The target is the bacterial cell division protein ZapA.

Target sequence: MEIRYSNTETRMYYHKVVGKVFKILPISEDFPETVNHYIYDLIGELHGSLGMLSKKSDKVCLMSVINYLNHLIETDCSAGDLKSTVFECIRLVKILAGEDT

Starting minibinder: MSEEEKLEKLREAFEDLTVALWRYQQGKDKEEVVEKLKELIEELKKRVEEVKDYDSPEVKAFKKLVEEFTEFLKTKKVSEDLFKQLSKIWRLLA

All structures and binding outcomes here are computed predictions, not measurements.

## Round 1: Q25F

Is predicted binding lost with the binder swap Q25F? Yes, it declines. An aromatic ring replaces a polar amide in helix 1, but neither design docks reliably, so contacts cannot explain the decline. The starting design stays.

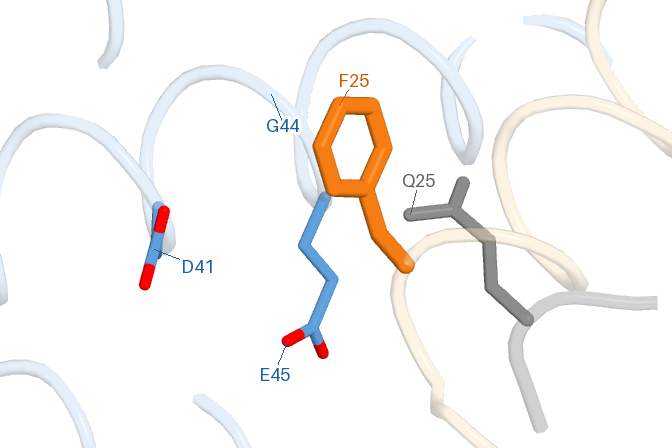
Q25F near target D41, G44 and E45, with the old side chain gray, the new one orange and target residues blue. Only one of the repeated predictions is pictured each time, with dashes for its possible hydrogen bonds; a bond that most other predictions lack is treated as absent in the text.

## Round 2: V19H+A20G+W22I

Does V19H+A20G+W22I leave predicted binding increased, decreased or unchanged? Decreased. Again there is no trustworthy pose to interpret. Glycine may destabilize helix 1, but that is an inference from general chemistry.

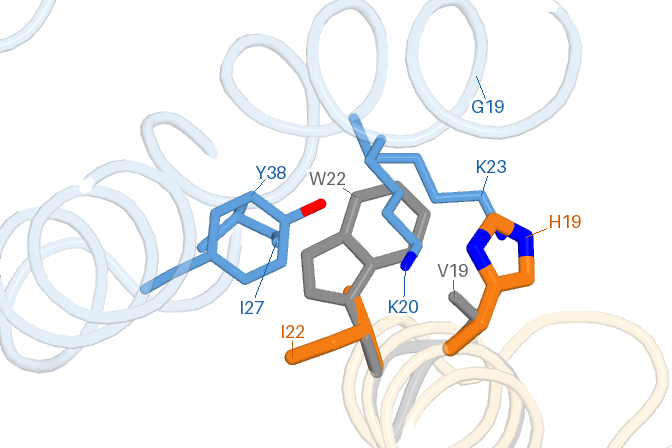
W22I and V19H, overlaid in the new pose near target K20, K23 and Y38.

## Round 3: A94I

Does A94I reduce modelled binding? No, it increases it, giving the best design so far. The binder now has a credible pose, with its last residue against target K59 and V60. The larger hydrophobic side chain probably reaches the valine and the lysine's carbon chain better than alanine can.

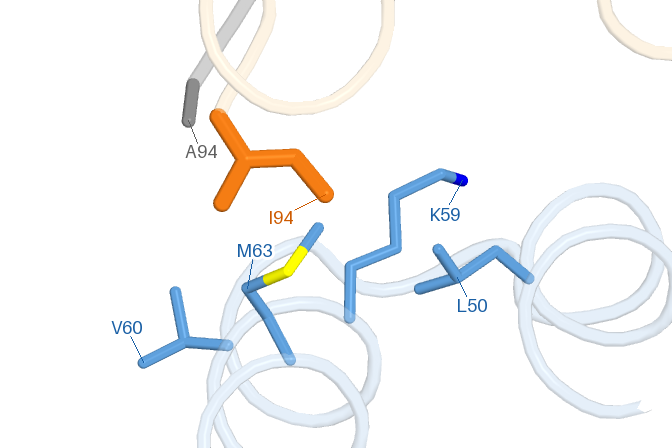
A94I near target L50, K59, V60 and M63.

## Round 4: E15Q

Is E15Q predicted to be affinity-enhancing, affinity-reducing or neutral? Strongly affinity-reducing. Binder E15, in helix 1, forms a salt bridge with target K59. Glutamine is similar in size but uncharged, and the variant has no dependable pose, suggesting that this arrangement relies on the charge pair.

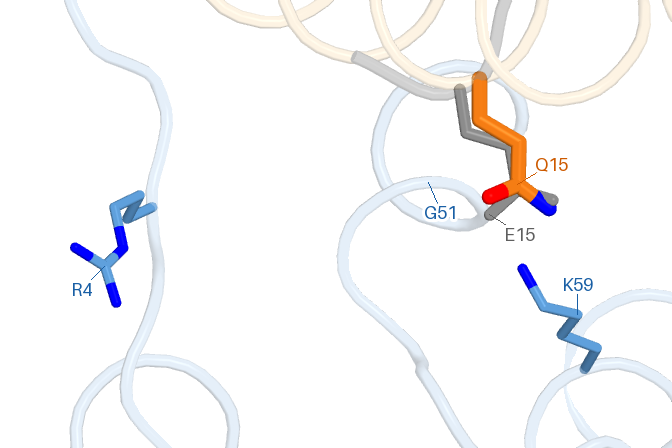
E15Q near target R4, G51 and K59.

## Round 5: E15L+V19I+V33L

Is computed binding lost with E15L+V19I+V33L? Yes, it falls sharply, and docking becomes uncertain. Leucine cannot keep the salt bridge to target K59. The other swaps enlarge binder V19, which lies against target I3, R4, G51 and M52, and binder V33 in helix 2, which meets target M1. Crowding may add to the damage.

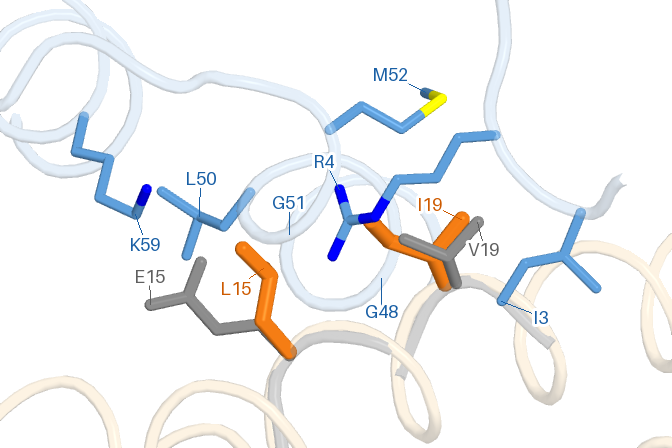
V19I and E15L, overlaid in the earlier pose near target R4, M52 and K59.

## Round 6: E15Y+W22I+S87T

Does predicted binding rise, fall or hold with E15Y+W22I+S87T? It falls steeply, leaving no clear pose. Besides its E15 charge, the binder loses the W22 ring, which touches target Y5, Y13, E45, G48 and M52 and hydrogen-bonds to that Y13. Threonine could in principle keep binder S87's hydrogen bond to target H47, but the three effects cannot be separated.

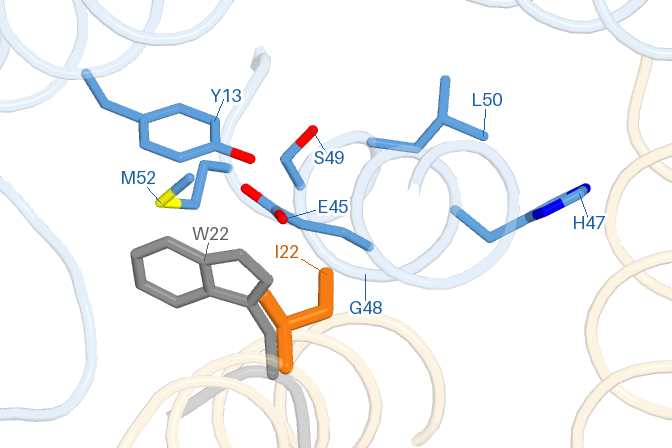
W22I, overlaid in the earlier pose near target Y13, E45, G48 and M52.

## Round 7: W90T

Does W90T reduce predicted binding? Yes, greatly. In helix 4, binder W90 hydrogen-bonds to the backbone of target H47 and rests on target L50, G51 and K59. Threonine is probably too short to do either job, and the variant cannot be placed reliably.

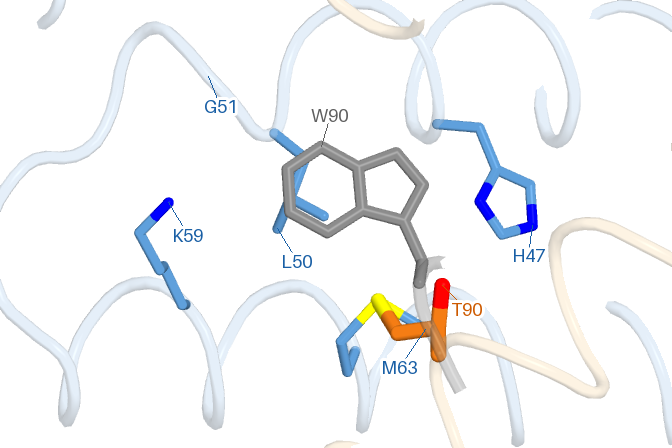
W90T near target H47, L50, G51 and K59.

## Round 8: E15Q+E80Q+S87W

Is E15Q+E80Q+S87W expected to enhance affinity, reduce it or be neutral? It reduces it heavily, with no settled pose. E15Q is already harmful alone. Binder E80 only grazes target Y40, while S87W puts a bulky ring where a small hydroxyl bonds to target H47, possibly a further cost.

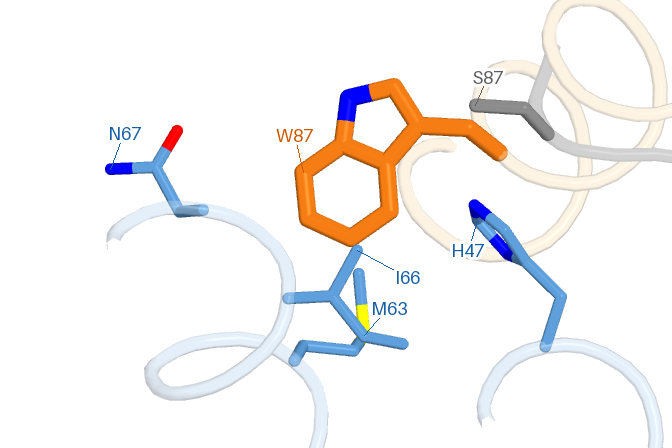
S87W near target H47, M63, I66 and N67.

## Round 9: E15L+Q25R+F83M

Is modelled binding lost with E15L+Q25R+F83M? Yes, it drops sharply. Beforehand, binder Q25 brushes target G44 and binder F83 presses against it; afterwards the pose is uncertain. Losing the salt bridge to target K59 is a plausible cause, though no swap is isolated.

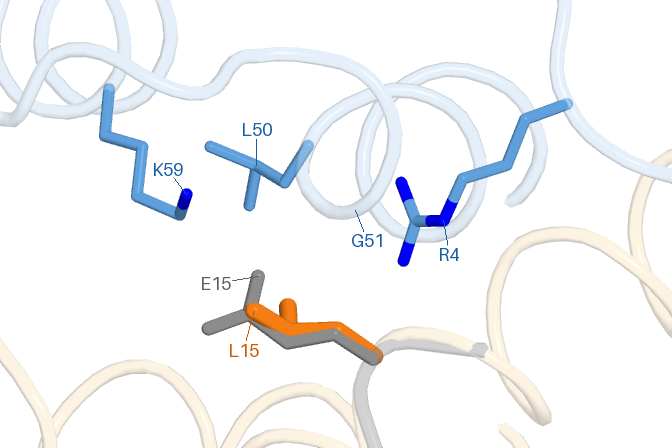
E15L, overlaid in the earlier pose near target R4 and K59.

## Round 10: A20K+Q25R+F83W

Is predicted binding increased, decreased or unchanged by A20K+Q25R+F83W? Greatly decreased. All three side chains grow: binder position 20 beside target I3, and positions 25 and 83 beside target G44. Added bulk or positive charge may fit poorly, but there is no convincing pose to check.

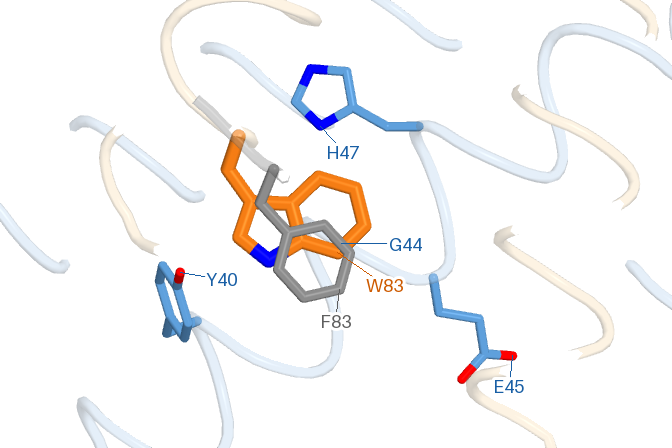
F83W near target Y40, G44, E45 and H47.

## Round 11: Q25F+E32G+F83T

Does Q25F+E32G+F83T reduce computed binding? No, it increases it greatly, replacing the A94I design as the best design so far. Binder F25 spreads over target D41, G44 and E45. Binder position 83 trades target G44 for I43, and position 32 gives up a faint contact with target M1.

The pose shifts. Binder Q26 gains a hydrogen bond to target E45, and binder V78 settles on target Y40 and G44. The salt bridges from binder E15 and D16 to target K59 and R4 disappear, as does binder V19's contact with target G51. Q25F alone hurts the starting design, so context appears to matter: perhaps shrinking position 83 frees the flat glycine surface for the new ring.

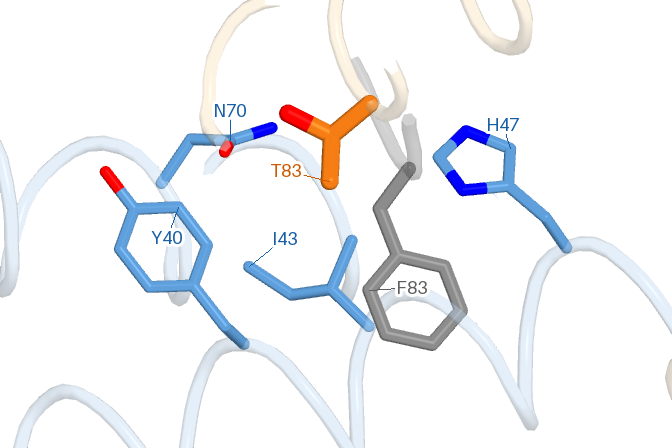
F83T, overlaid in the new pose near target Y40, I43 and H47.

## Round 12: E15F+K77H+V78G

Is E15F+K77H+V78G modelled as affinity-enhancing, affinity-reducing or neutral? Strongly affinity-reducing. Binder position 15 has no stable contact either way, and binder H77 improves contact with target H37. However, V78G strips the loop of its packing against target Y40 and G44. Binder Q26 and W90 lose their hydrogen bonds, although W22 gains one. The valine may be holding this region in place.

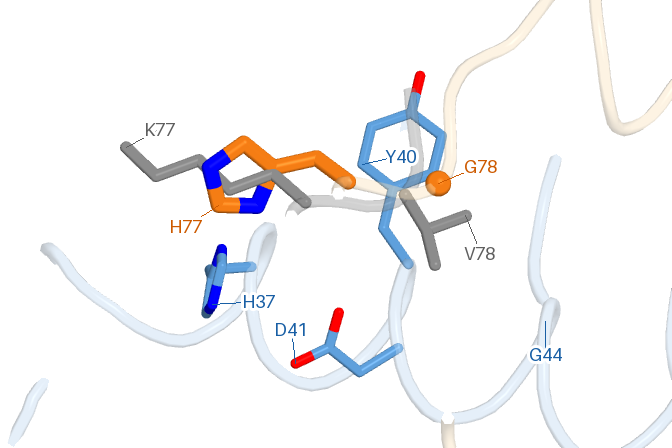
V78G and K77H near target H37, Y40 and G44.

## Round 13: Q26L+V78L+W90R

Is predicted binding lost with Q26L+V78L+W90R? Yes, severely, and no reliable pose remains. Binder L26 cannot hydrogen-bond to target E45, binder L78 may crowd target Y40, and a flexible, charged arginine replaces the ring lying on target L50. Any of these could contribute.

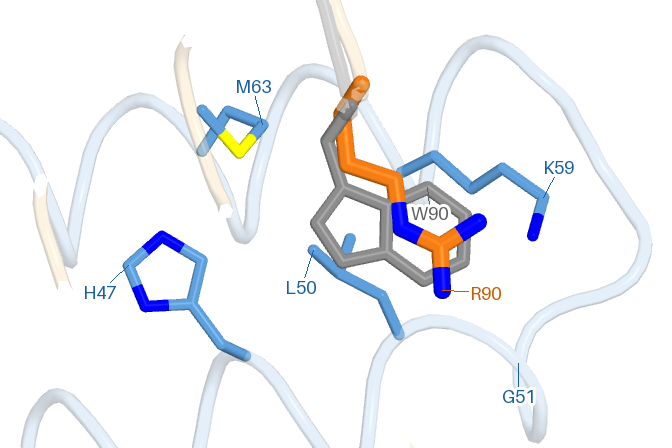
W90R, overlaid in the earlier pose near target H47, L50 and K59.

## Round 14: D16E+T83I+R91W

Does D16E+T83I+R91W leave computed binding higher, lower or unchanged? About unchanged, so the round 11 design stays. Binder position 16 moves from skimming target R4 to touching target M1. Binder I83 keeps target I43 and adds Y40, while binder W91 keeps target M63 and adds V60. These extra contacts bring no evident net benefit.

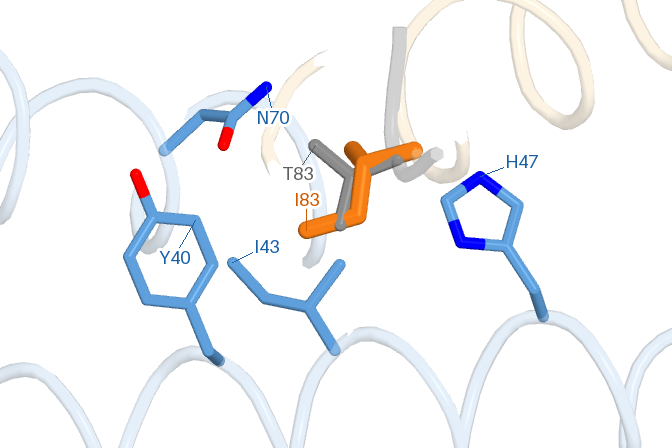
T83I near target Y40, I43, H47 and N70.

## Round 15: K9L+V19H+D55G

Does K9L+V19H+D55G reduce predicted binding? No, it increases it, and all three swaps are kept. Binder V19 only skims target R4, Y5 and G48, whereas histidine's polar ring both lies against target Y5 and hydrogen-bonds to it. Binder W22 also gains a hydrogen bond to target Y13.

Binder positions 9 and 55 make no lasting target contact, so V19H is the likeliest contributor. It is never tested alone, however, and belongs to a losing combination in round 2.

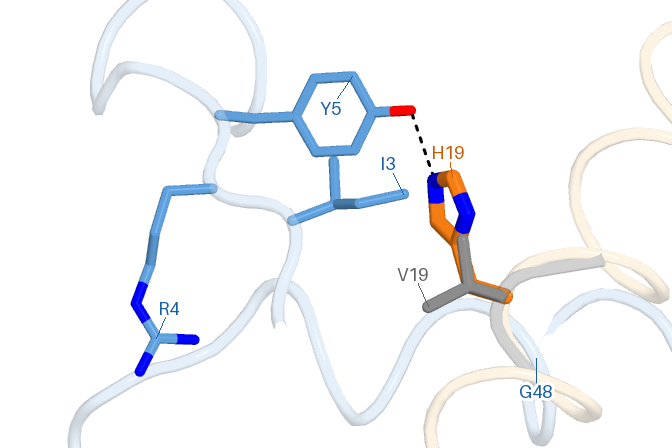
V19H near target I3, R4, Y5 and G48.

## Round 16: L21A+V78A+E80T

Is L21A+V78A+E80T expected to enhance affinity, reduce it or be neutral? It reduces it greatly. Both alanines lose contact with target G44, and binder A78 also loses target D41 while keeping Y40. Binder T80 trades target Y40 for I73 and removes a negative charge near target E74. Any relief seems outweighed by thinner packing and the lost hydrogen bonds of binder Q26 and W90.

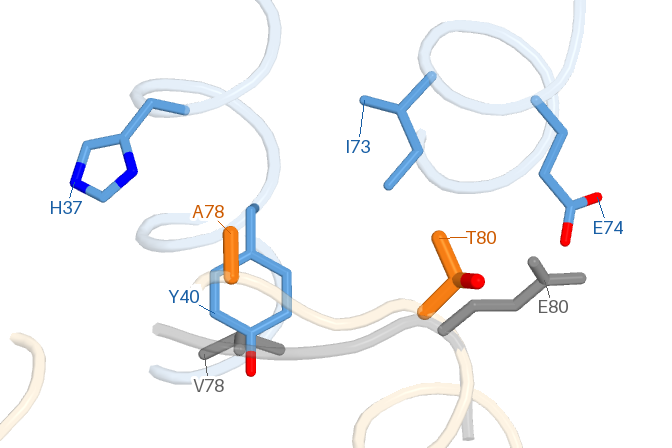
V78A and E80T, overlaid in the new pose near target Y40, I73 and E74.

## What ZapA wants from a binder

The best design overall comes from round 15 and is predicted to bind far better than the start. It carries K9L+V19H+Q25F+E32G+D55G+F83T+A94I.

Final sequence: MSEEEKLELLREAFEDLTHALWRYFQGKDKEGVVEKLKELIEELKKRVEEVKDYGSPEVKAFKKLVEEFTEFLKTKKVSEDLTKQLSKIWRLLI

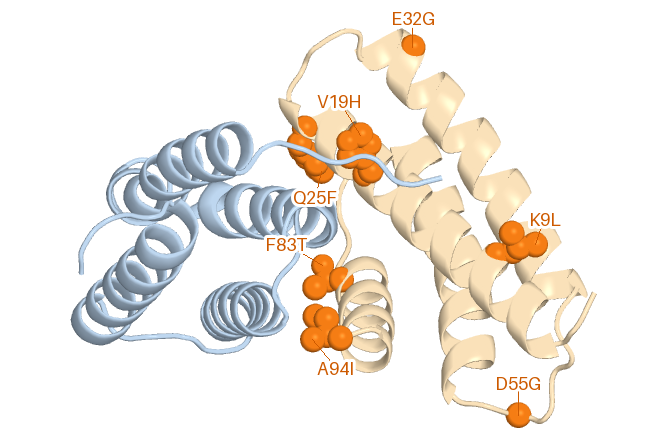
The final complex, with ZapA pale blue, the binder pale orange and side chains changed from the start as orange spheres.

The predictions favor hydrophobic cover over target Y40, D41 and G44, supplied by binder L21, F25 and V78, with threonine or isoleucine at binder position 83 against target I43. They also favor rings that both pack and hydrogen-bond: binder H19 at target Y5, binder W22 at target Y13, and binder W90 at target H47. Polar binder residues Q26, S87 and R91 bond to target E45, H47 and N67 respectively, though R91 appears replaceable. Hydrophobic binder I94 rests on target K56 and K59.

The predictions disfavor replacing either interface tryptophan or shrinking binder L21 or V78, although among these changes only W90T is tested alone. Binder E15 should keep its charge while it pairs with target K59, but the final pose does without that salt bridge.